# Fitting a minibinder to peptidase M15A

Target, peptidase M15A from Bacteroidota (possibly one domain of it): MTANRPLSKNFWLHEMIASQSATRFGFTEQFTPPDDVVRNLEALCKHVLQPLRDAIKSPIAVSSGYRCQRVNALIGGAQRSQHLTGHAADIQDFKHGNEFLFRKIIELKLPFDQIINEFNFDWVHVSYDTKGNRRKITEAYKDPSGMTKYRPFTLPR

Starting minibinder, 66 residues: MERFSRRERERLRRRERFYNILLSLAFRLIQNFGFDPDYVVYYVNPMLRNPKAARSTIRFLLSLLD

Folding the sequences together gives this model.
Amino acid sequence: MTANRPLSKNFWLHEMIASQSATRFGFTEQFTPPDDVVRNLEALCKHVLQPLRDAIKSPIAVSSGYRCQRVNALIGGAQRSQHLTGHAADIQDFKHGNEFLFRKIIELKLPFDQIINEFNFDWVHVSYDTKGNRRKITEAYKDPSGMTKYRPFTLPR
Amino acid sequence: MERFSRRERERLRRRERFYNILLSLAFRLIQNFGFDPDYVVYYVNPMLRNPKAARSTIRFLLSLLD
């Protein structure tokens, strides 16, 4: 297992690689991420999550950071998920709510490659890449057949 | 490859989300405040059996890290 360390003041490696599924099913590669994945997670923490945390002055919960291939496949994640490379995290704000968290990222002009409103703000997905950031603003929803779909999202005033 | 139905994968994803937050909180409480790891795990395990209470418990535990 890779040794735990801070990736920024308030975000630690262990919370960025935690996985109940990996623990339950023995996917041990989850806990030894490649060095480039750790660097991507650190960049995400330093450029996005930490400035956000500093601005809102309350904890941000991370429910998913890096996902190894087996974890991602098990939970139905996209084949080219940004979690596979450590470029993304799923986050929640249990104090102010997730719409507030989503809006704050945009208001603060924090860099991001993609931000996703997941299922009417059930959580927020945010990604960052040192090689380039598209600033895509997206929402995830279920179509009538129950399939997950994505579309551009515009924050209402 | 794993052969779970879509409904089973969605259940696993929801459990993954809540459990991962609780694991991270437990580790942070031990590291930051010297809480006895057995007491932290003792409170976390029952919440995993009662997901309806998990949100308020997560909010409480996060308030200890402010």

The binder's first helix runs along the target from Leu74 and Ile75, past Ser63 and Gln20, to His14 and Glu15. Its third helix lies against target Phe94 and Pro59.

Every structure and outcome here is computed, and none is measured. Each trial alters the incumbent, the best design so far.

## 1. p.Leu12Asp + p.Arg59Gln

Binder Leu12 rests on target Leu74, and binder Arg59 hydrogen-bonds to the backbone of target Phe94. Does predicted binding get better or worse?

Result: Worse, most likely. The variant cannot be placed reliably. A charge beside leucine may be costly, as may the shorter reach at 59.

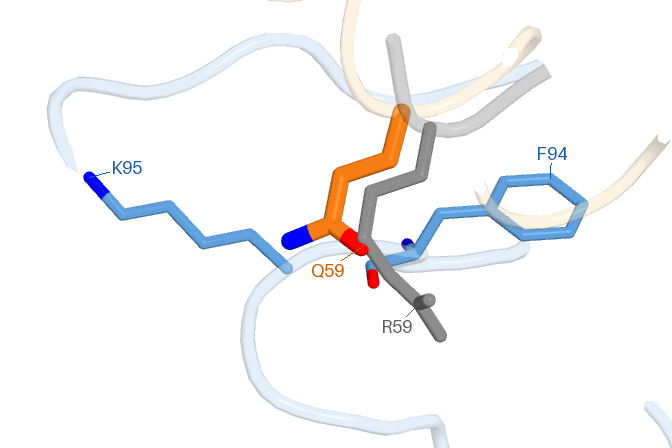
The p.Arg59Gln change near target Phe94 and Lys95, with the old side chain gray, the new one orange and target residues blue. Only one of the repeated predictions is pictured each time, with dashes for its possible hydrogen bonds; the description keeps to bonds found in a majority of the models.

## 2. p.Leu12Ala + p.Ile21Met

Binder Leu12 touches target Leu74, while binder Ile21 sits against target Ala61, Ser63 and Phe94. What outcome would you anticipate?

Result: A predicted decline, with no dependable docking. Alanine may cover Leu74 poorly, or methionine may be too long for its site.

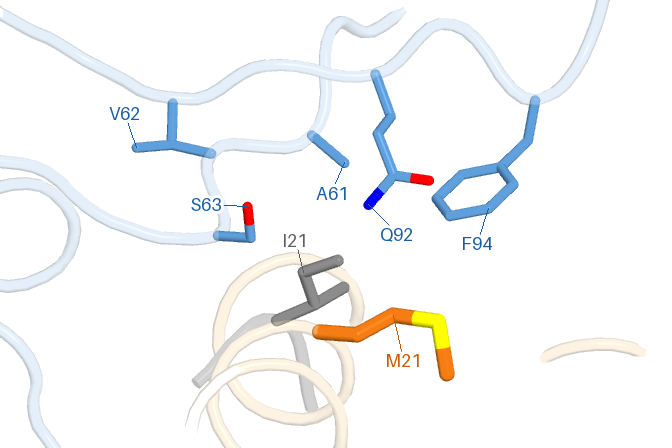
The p.Ile21Met change near target Ala61, Ser63 and Phe94.

## 3. p.Arg6Pro + p.Arg28Ala

Binder Arg6 leans on target Met147. Binder Arg28 forms a salt bridge with target Glu15 and a hydrogen bond to the target's Asn10 backbone. Does the variant bind more tightly than the incumbent?

Result: No, predicted binding is weaker. Neither replacement keeps a lasting contact, probably because both lack arginine's reach and hydrogen-bond donors.

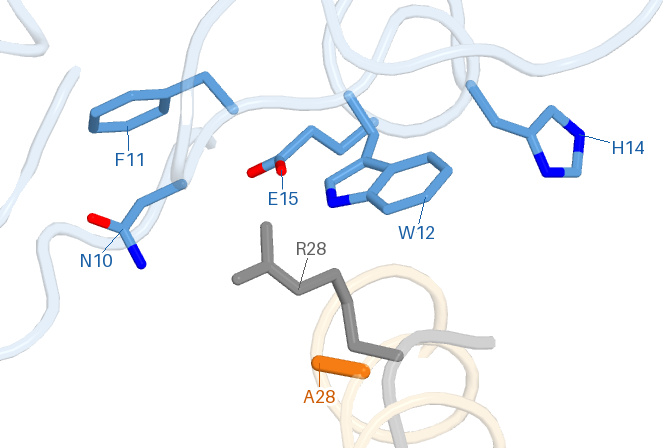
The p.Arg28Ala change near target Asn10 and Glu15.

## 4. p.Glu16Arg

Binder Glu16 hydrogen-bonds to target Ser19 and Ser21 and to the backbone of target Gln20 and Ser21. Does binding improve or worsen?

Result: It is predicted to worsen greatly, and the binder's position becomes uncertain. Arginine probably cannot replace a carboxylate that accepts hydrogen bonds, and target Arg67 nearby may repel it.

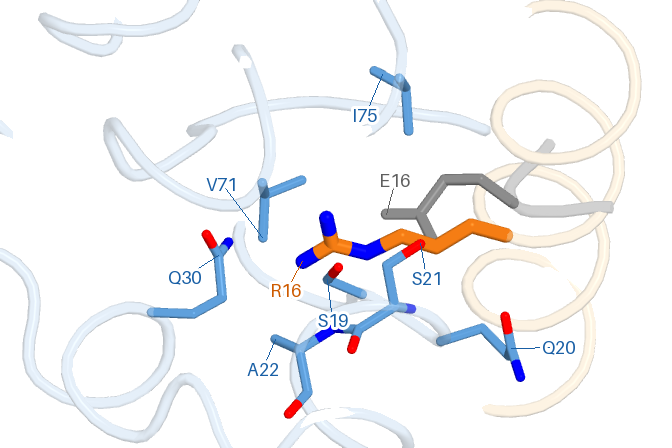
The p.Glu16Arg variant laid onto the earlier pose, near target Ser19, Gln20 and Ser21.

## 5. p.Arg15Ser + p.Ile58Lys

Binder Arg15 sits near another positive charge, target Arg24, and binder Ile58 meets target Phe94. What would you expect?

Result: A modelled decline, without a trustworthy pose. Losing a hydrophobic partner for Phe94 may outweigh any relief from repulsion, though neither change is tested alone.

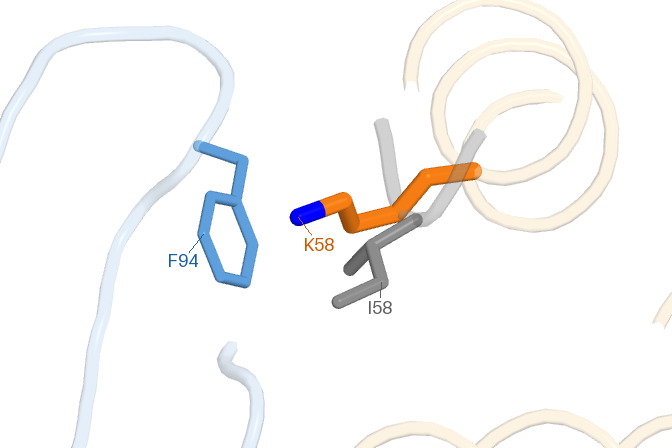
The p.Ile58Lys change near target Phe94.

## 6. p.Asn32Asp + p.Pro51Glu

Neither binder Asn32, in helix 1, nor Pro51, in helix 3, has a persistent target contact. Is binding any tighter?

Result: Yes, it is predicted to be tighter, and this pair joins the incumbent. Both new residues stay clear of the target. Elsewhere, binder Met1 reaches target Ala73 and binder Leu23 reaches target Gln20, while Glu16 and Arg17 of the binder lose some contacts. These shifts do not readily explain the gain.

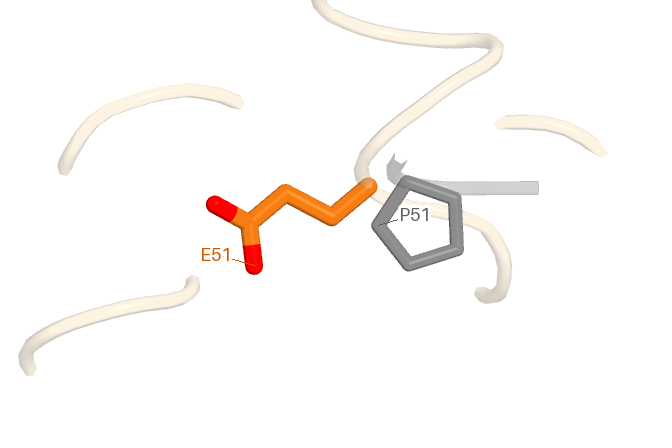
The p.Pro51Glu change, with no target residue close enough to draw.

## 7. p.Ile21Val + p.Leu62Gln

Binder Ile21 now touches target Ala61, Val62, Ser63 and Phe94, and binder Leu62 also touches that phenylalanine. Better or worse?

Result: Better, the model suggests, and both changes are kept. Binder Val21 retains all those partners except Val62, while binder Gln62 lies against target Pro59. Binder Glu16 loses its hydrogen bonds to target Ser21. Given the methionine trial, a compact side chain may suit 21, but either change could be responsible.

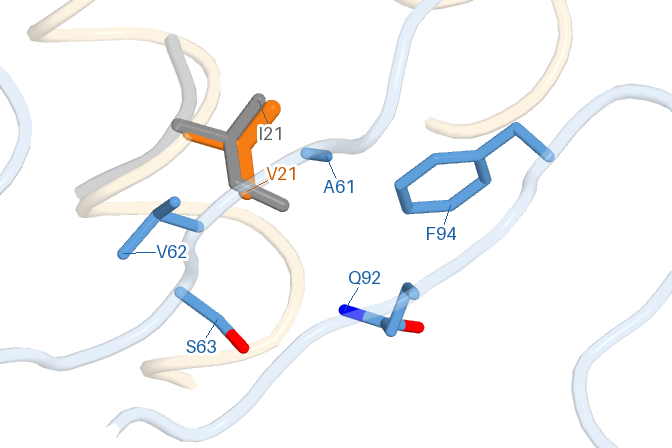
The p.Ile21Val change near target Ala61, Val62, Ser63 and Phe94.

## 8. p.Phe4Leu

Binder Phe4, in the opening loop, contacts target Phe25 and Leu74. What outcome would you anticipate?

Result: Essentially no predicted difference, so the incumbent stays. Leucine gives up Phe25 but keeps Leu74, suggesting that an aromatic ring is dispensable here.

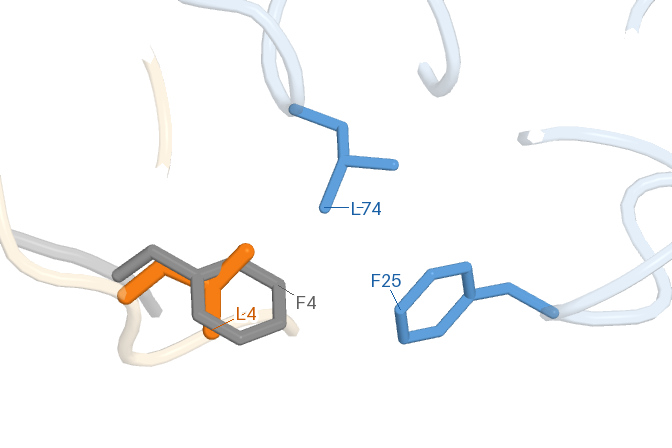
The p.Phe4Leu change near target Phe25 and Leu74.

## 9. p.Arg9Tyr + p.Glu10Arg

Binder Arg9 lies along target Leu74, Ile75 and Gly76, and binder Glu10 pairs with target Lys142. Does this variant bind more tightly?

Result: No, computed binding is weaker. Tyrosine keeps the same three neighbours, but the new arginine finds no stable partner. Reversing the charge opposite Lys142 is a plausible cause.

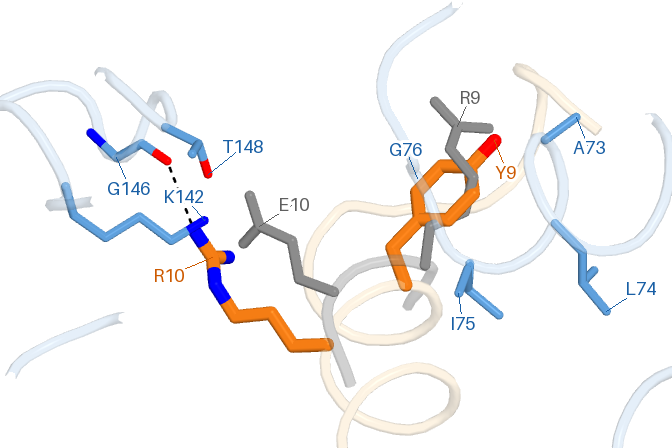
The p.Arg9Tyr + p.Glu10Arg changes near target Leu74, Ile75, Gly76 and Lys142.

## 10. p.Arg9Glu + p.Leu23Val

Binder Arg9 covers target Leu74 through Gly76, and binder Leu23 touches target Gln20. Does binding get better or worse?

Result: Worse, most likely. Glutamate keeps Ile75 and Gly76 but loses Leu74, and valine no longer holds Gln20. Both replacements are shorter, which may leave the surfaces less well matched.

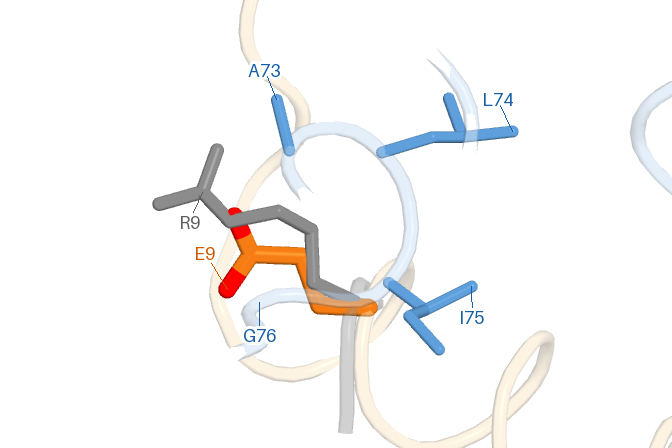
The p.Arg9Glu change near target Leu74, Ile75 and Gly76.

## 11. p.Tyr19Gln

Binder Tyr19, in helix 1, rests against target Gln20. What would you expect from glutamine?

Result: A large predicted improvement, which makes this the incumbent. Glutamine still touches Gln20. Binder Asn20 gains contact with target Ala18, while binder Phe18 leaves target Phe94. A slimmer, flexible polar side chain may let the helix settle better, though the contacts hardly account for so large a gain.

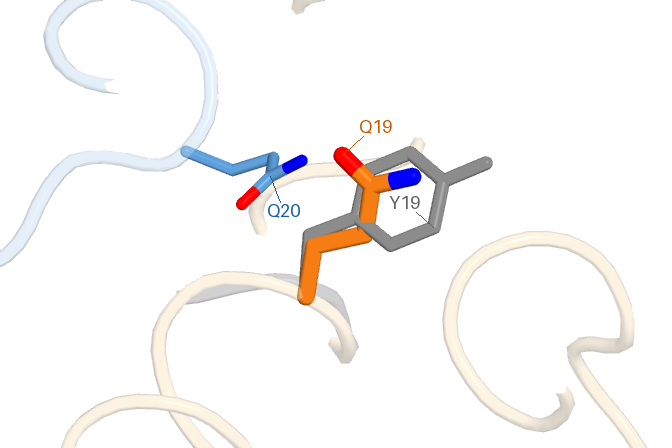
The p.Tyr19Gln change near target Gln20.

## 12. p.Leu48Phe

Binder Leu48, in helix 2, only grazes target Gln20. Does phenylalanine tighten binding?

Result: No, predicted binding is essentially unchanged, and leucine stays. The ring does reach Gln20, and binder Leu23 picks up target Ser19, but extra contact at this polar edge seems to add little.

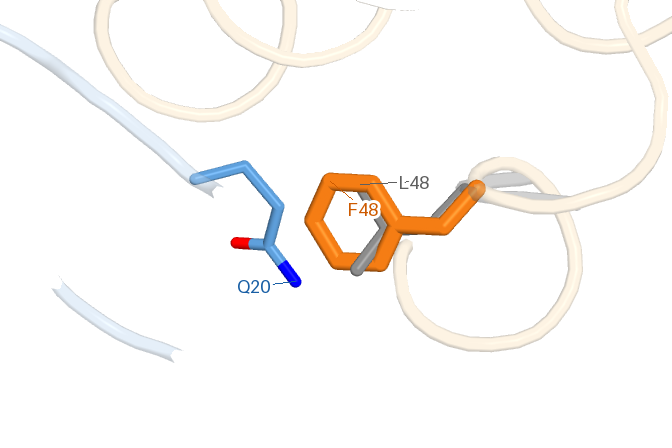
The p.Leu48Phe change near target Gln20.

## 13. p.Arg6Asp + p.Arg14Tyr

Binder Arg6 contacts target Met147, and binder Arg14 forms a salt bridge with target Asp122. Better or worse?

Result: Worse, according to the prediction. Aspartate loses Met147, and tyrosine touches Asp122 without balancing its charge. A salt bridge that binder Glu16 now makes with target Arg67 also disappears. The lost charge pairs may explain the decline.

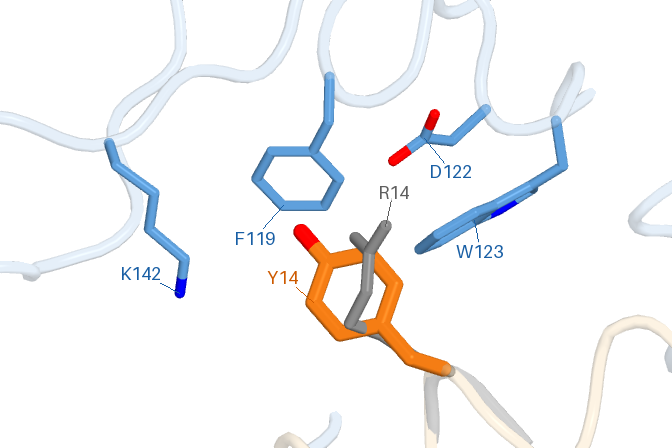
The p.Arg14Tyr change near target Asp122, Trp123 and Lys142.

## 14. p.Met1Gly + p.Glu16Phe

Binder Met1 touches target Phe27 and Leu74. Binder Glu16 pairs with target Arg67, close to the like-charged target Asp90. What outcome would you anticipate?

Result: A steep predicted decline, with no reliable placement. Glycine has no side chain to pack, and phenylalanine cannot form the salt bridge. Trial 4 makes position 16 the stronger suspect.

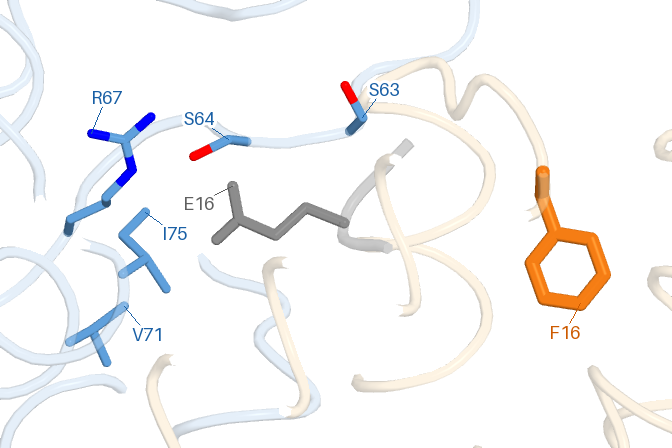
The p.Glu16Phe variant laid onto the earlier pose, near target Ser63, Arg67 and Ile75.

## 15. p.Arg6His + p.Glu16Leu

Binder Arg6 meets target Met147, and binder Glu16 bridges to target Arg67. Does the variant bind more tightly than the incumbent?

Result: No, modelled binding is much weaker. Histidine keeps Met147, but leucine merely brushes target Gln20, Ser21, Ser63 and Ile75. Binder Arg9 also loses hydrogen bonds to the backbone of target Ala73 and Leu74. Leucine is close to glutamate in size, so the missing carboxylate is the likely problem.

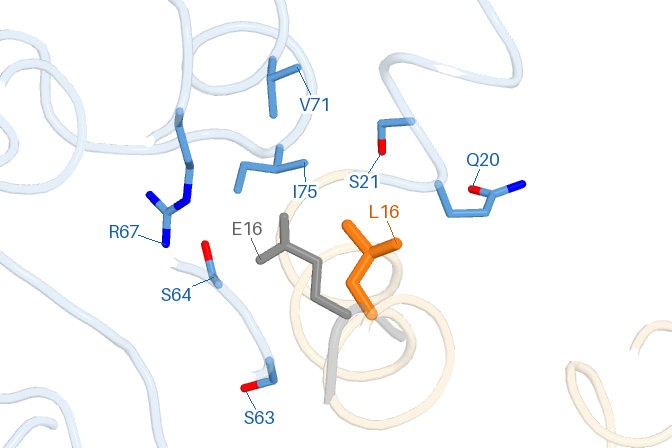
The p.Glu16Leu change near target Gln20, Ser21, Ser63, Arg67 and Ile75.

## 16. p.Glu16Lys + p.Arg17Gln

Binder Glu16 pairs with target Arg67. Binder Arg17 lies against target Gln92 and Trp123 and forms a salt bridge with target Asp122. Does binding get better or worse?

Result: Far worse, most likely, and the docking is uncertain. Neither replacement can preserve its salt bridge, and lysine probably faces repulsion from Arg67.

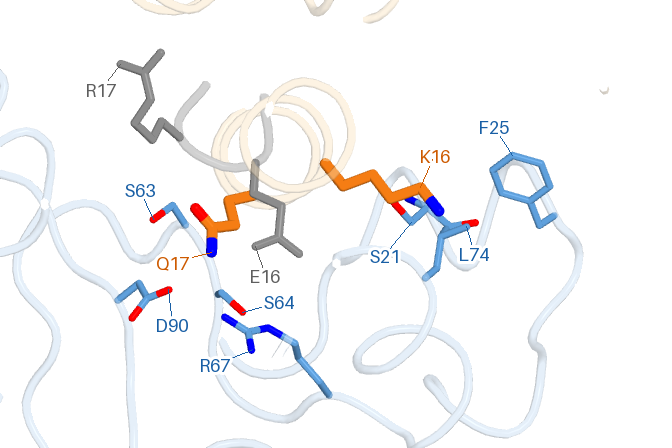
The p.Glu16Lys + p.Arg17Gln variant laid onto the earlier pose, near target Ser63, Arg67 and Asp90.

## What this target wants

The best design comes from trial 11 and carries p.Tyr19Gln + p.Ile21Val + p.Asn32Asp + p.Pro51Glu + p.Leu62Gln. It is predicted to bind far better than the start, with a confidently modelled interface.

Final sequence: MERFSRRERERLRRRERFQNVLLSLAFRLIQDFGFDPDYVVYYVNPMLRNEKAARSTIRFLQSLLD

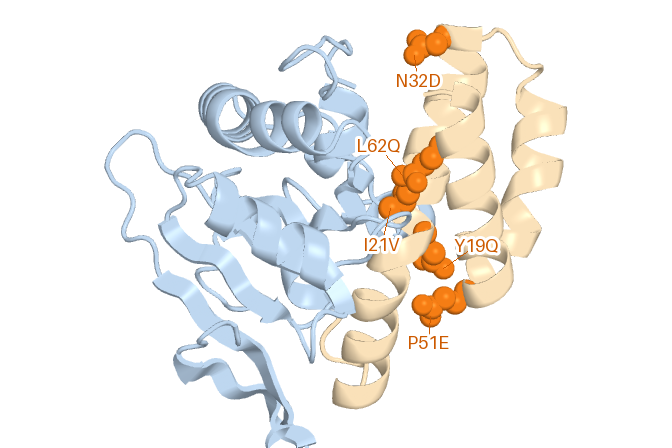
The final complex, with the target pale blue, the binder pale orange and side chains that differ from the start as orange spheres.

The predictions favor an interface carried by helix 1, with glutamate at binder position 16, opposite target Arg67. Every variant replacing it fares far worse. The clearest gain comes from glutamine instead of tyrosine at binder position 19, beside target Gln20.

Evidence from paired changes is less certain. It favors binder Glu10 opposite target Lys142, and binder Arg14 and Arg17 opposite target Asp122. It also supports nonpolar cover, with binder Leu12 on target Leu74 and binder Val21 and Ile58 on target Phe94. Long side chains seem to suit binder positions 9 and 23, and the model prefers the variants with acids at 32 and 51 and glutamine at 62.

The predictions argue against reversing paired charges, putting charges at binder positions 12 or 58, and shortening side chains that only just reach the target. Aromatic rings at binder positions 4 and 48 offer no apparent advantage over leucine.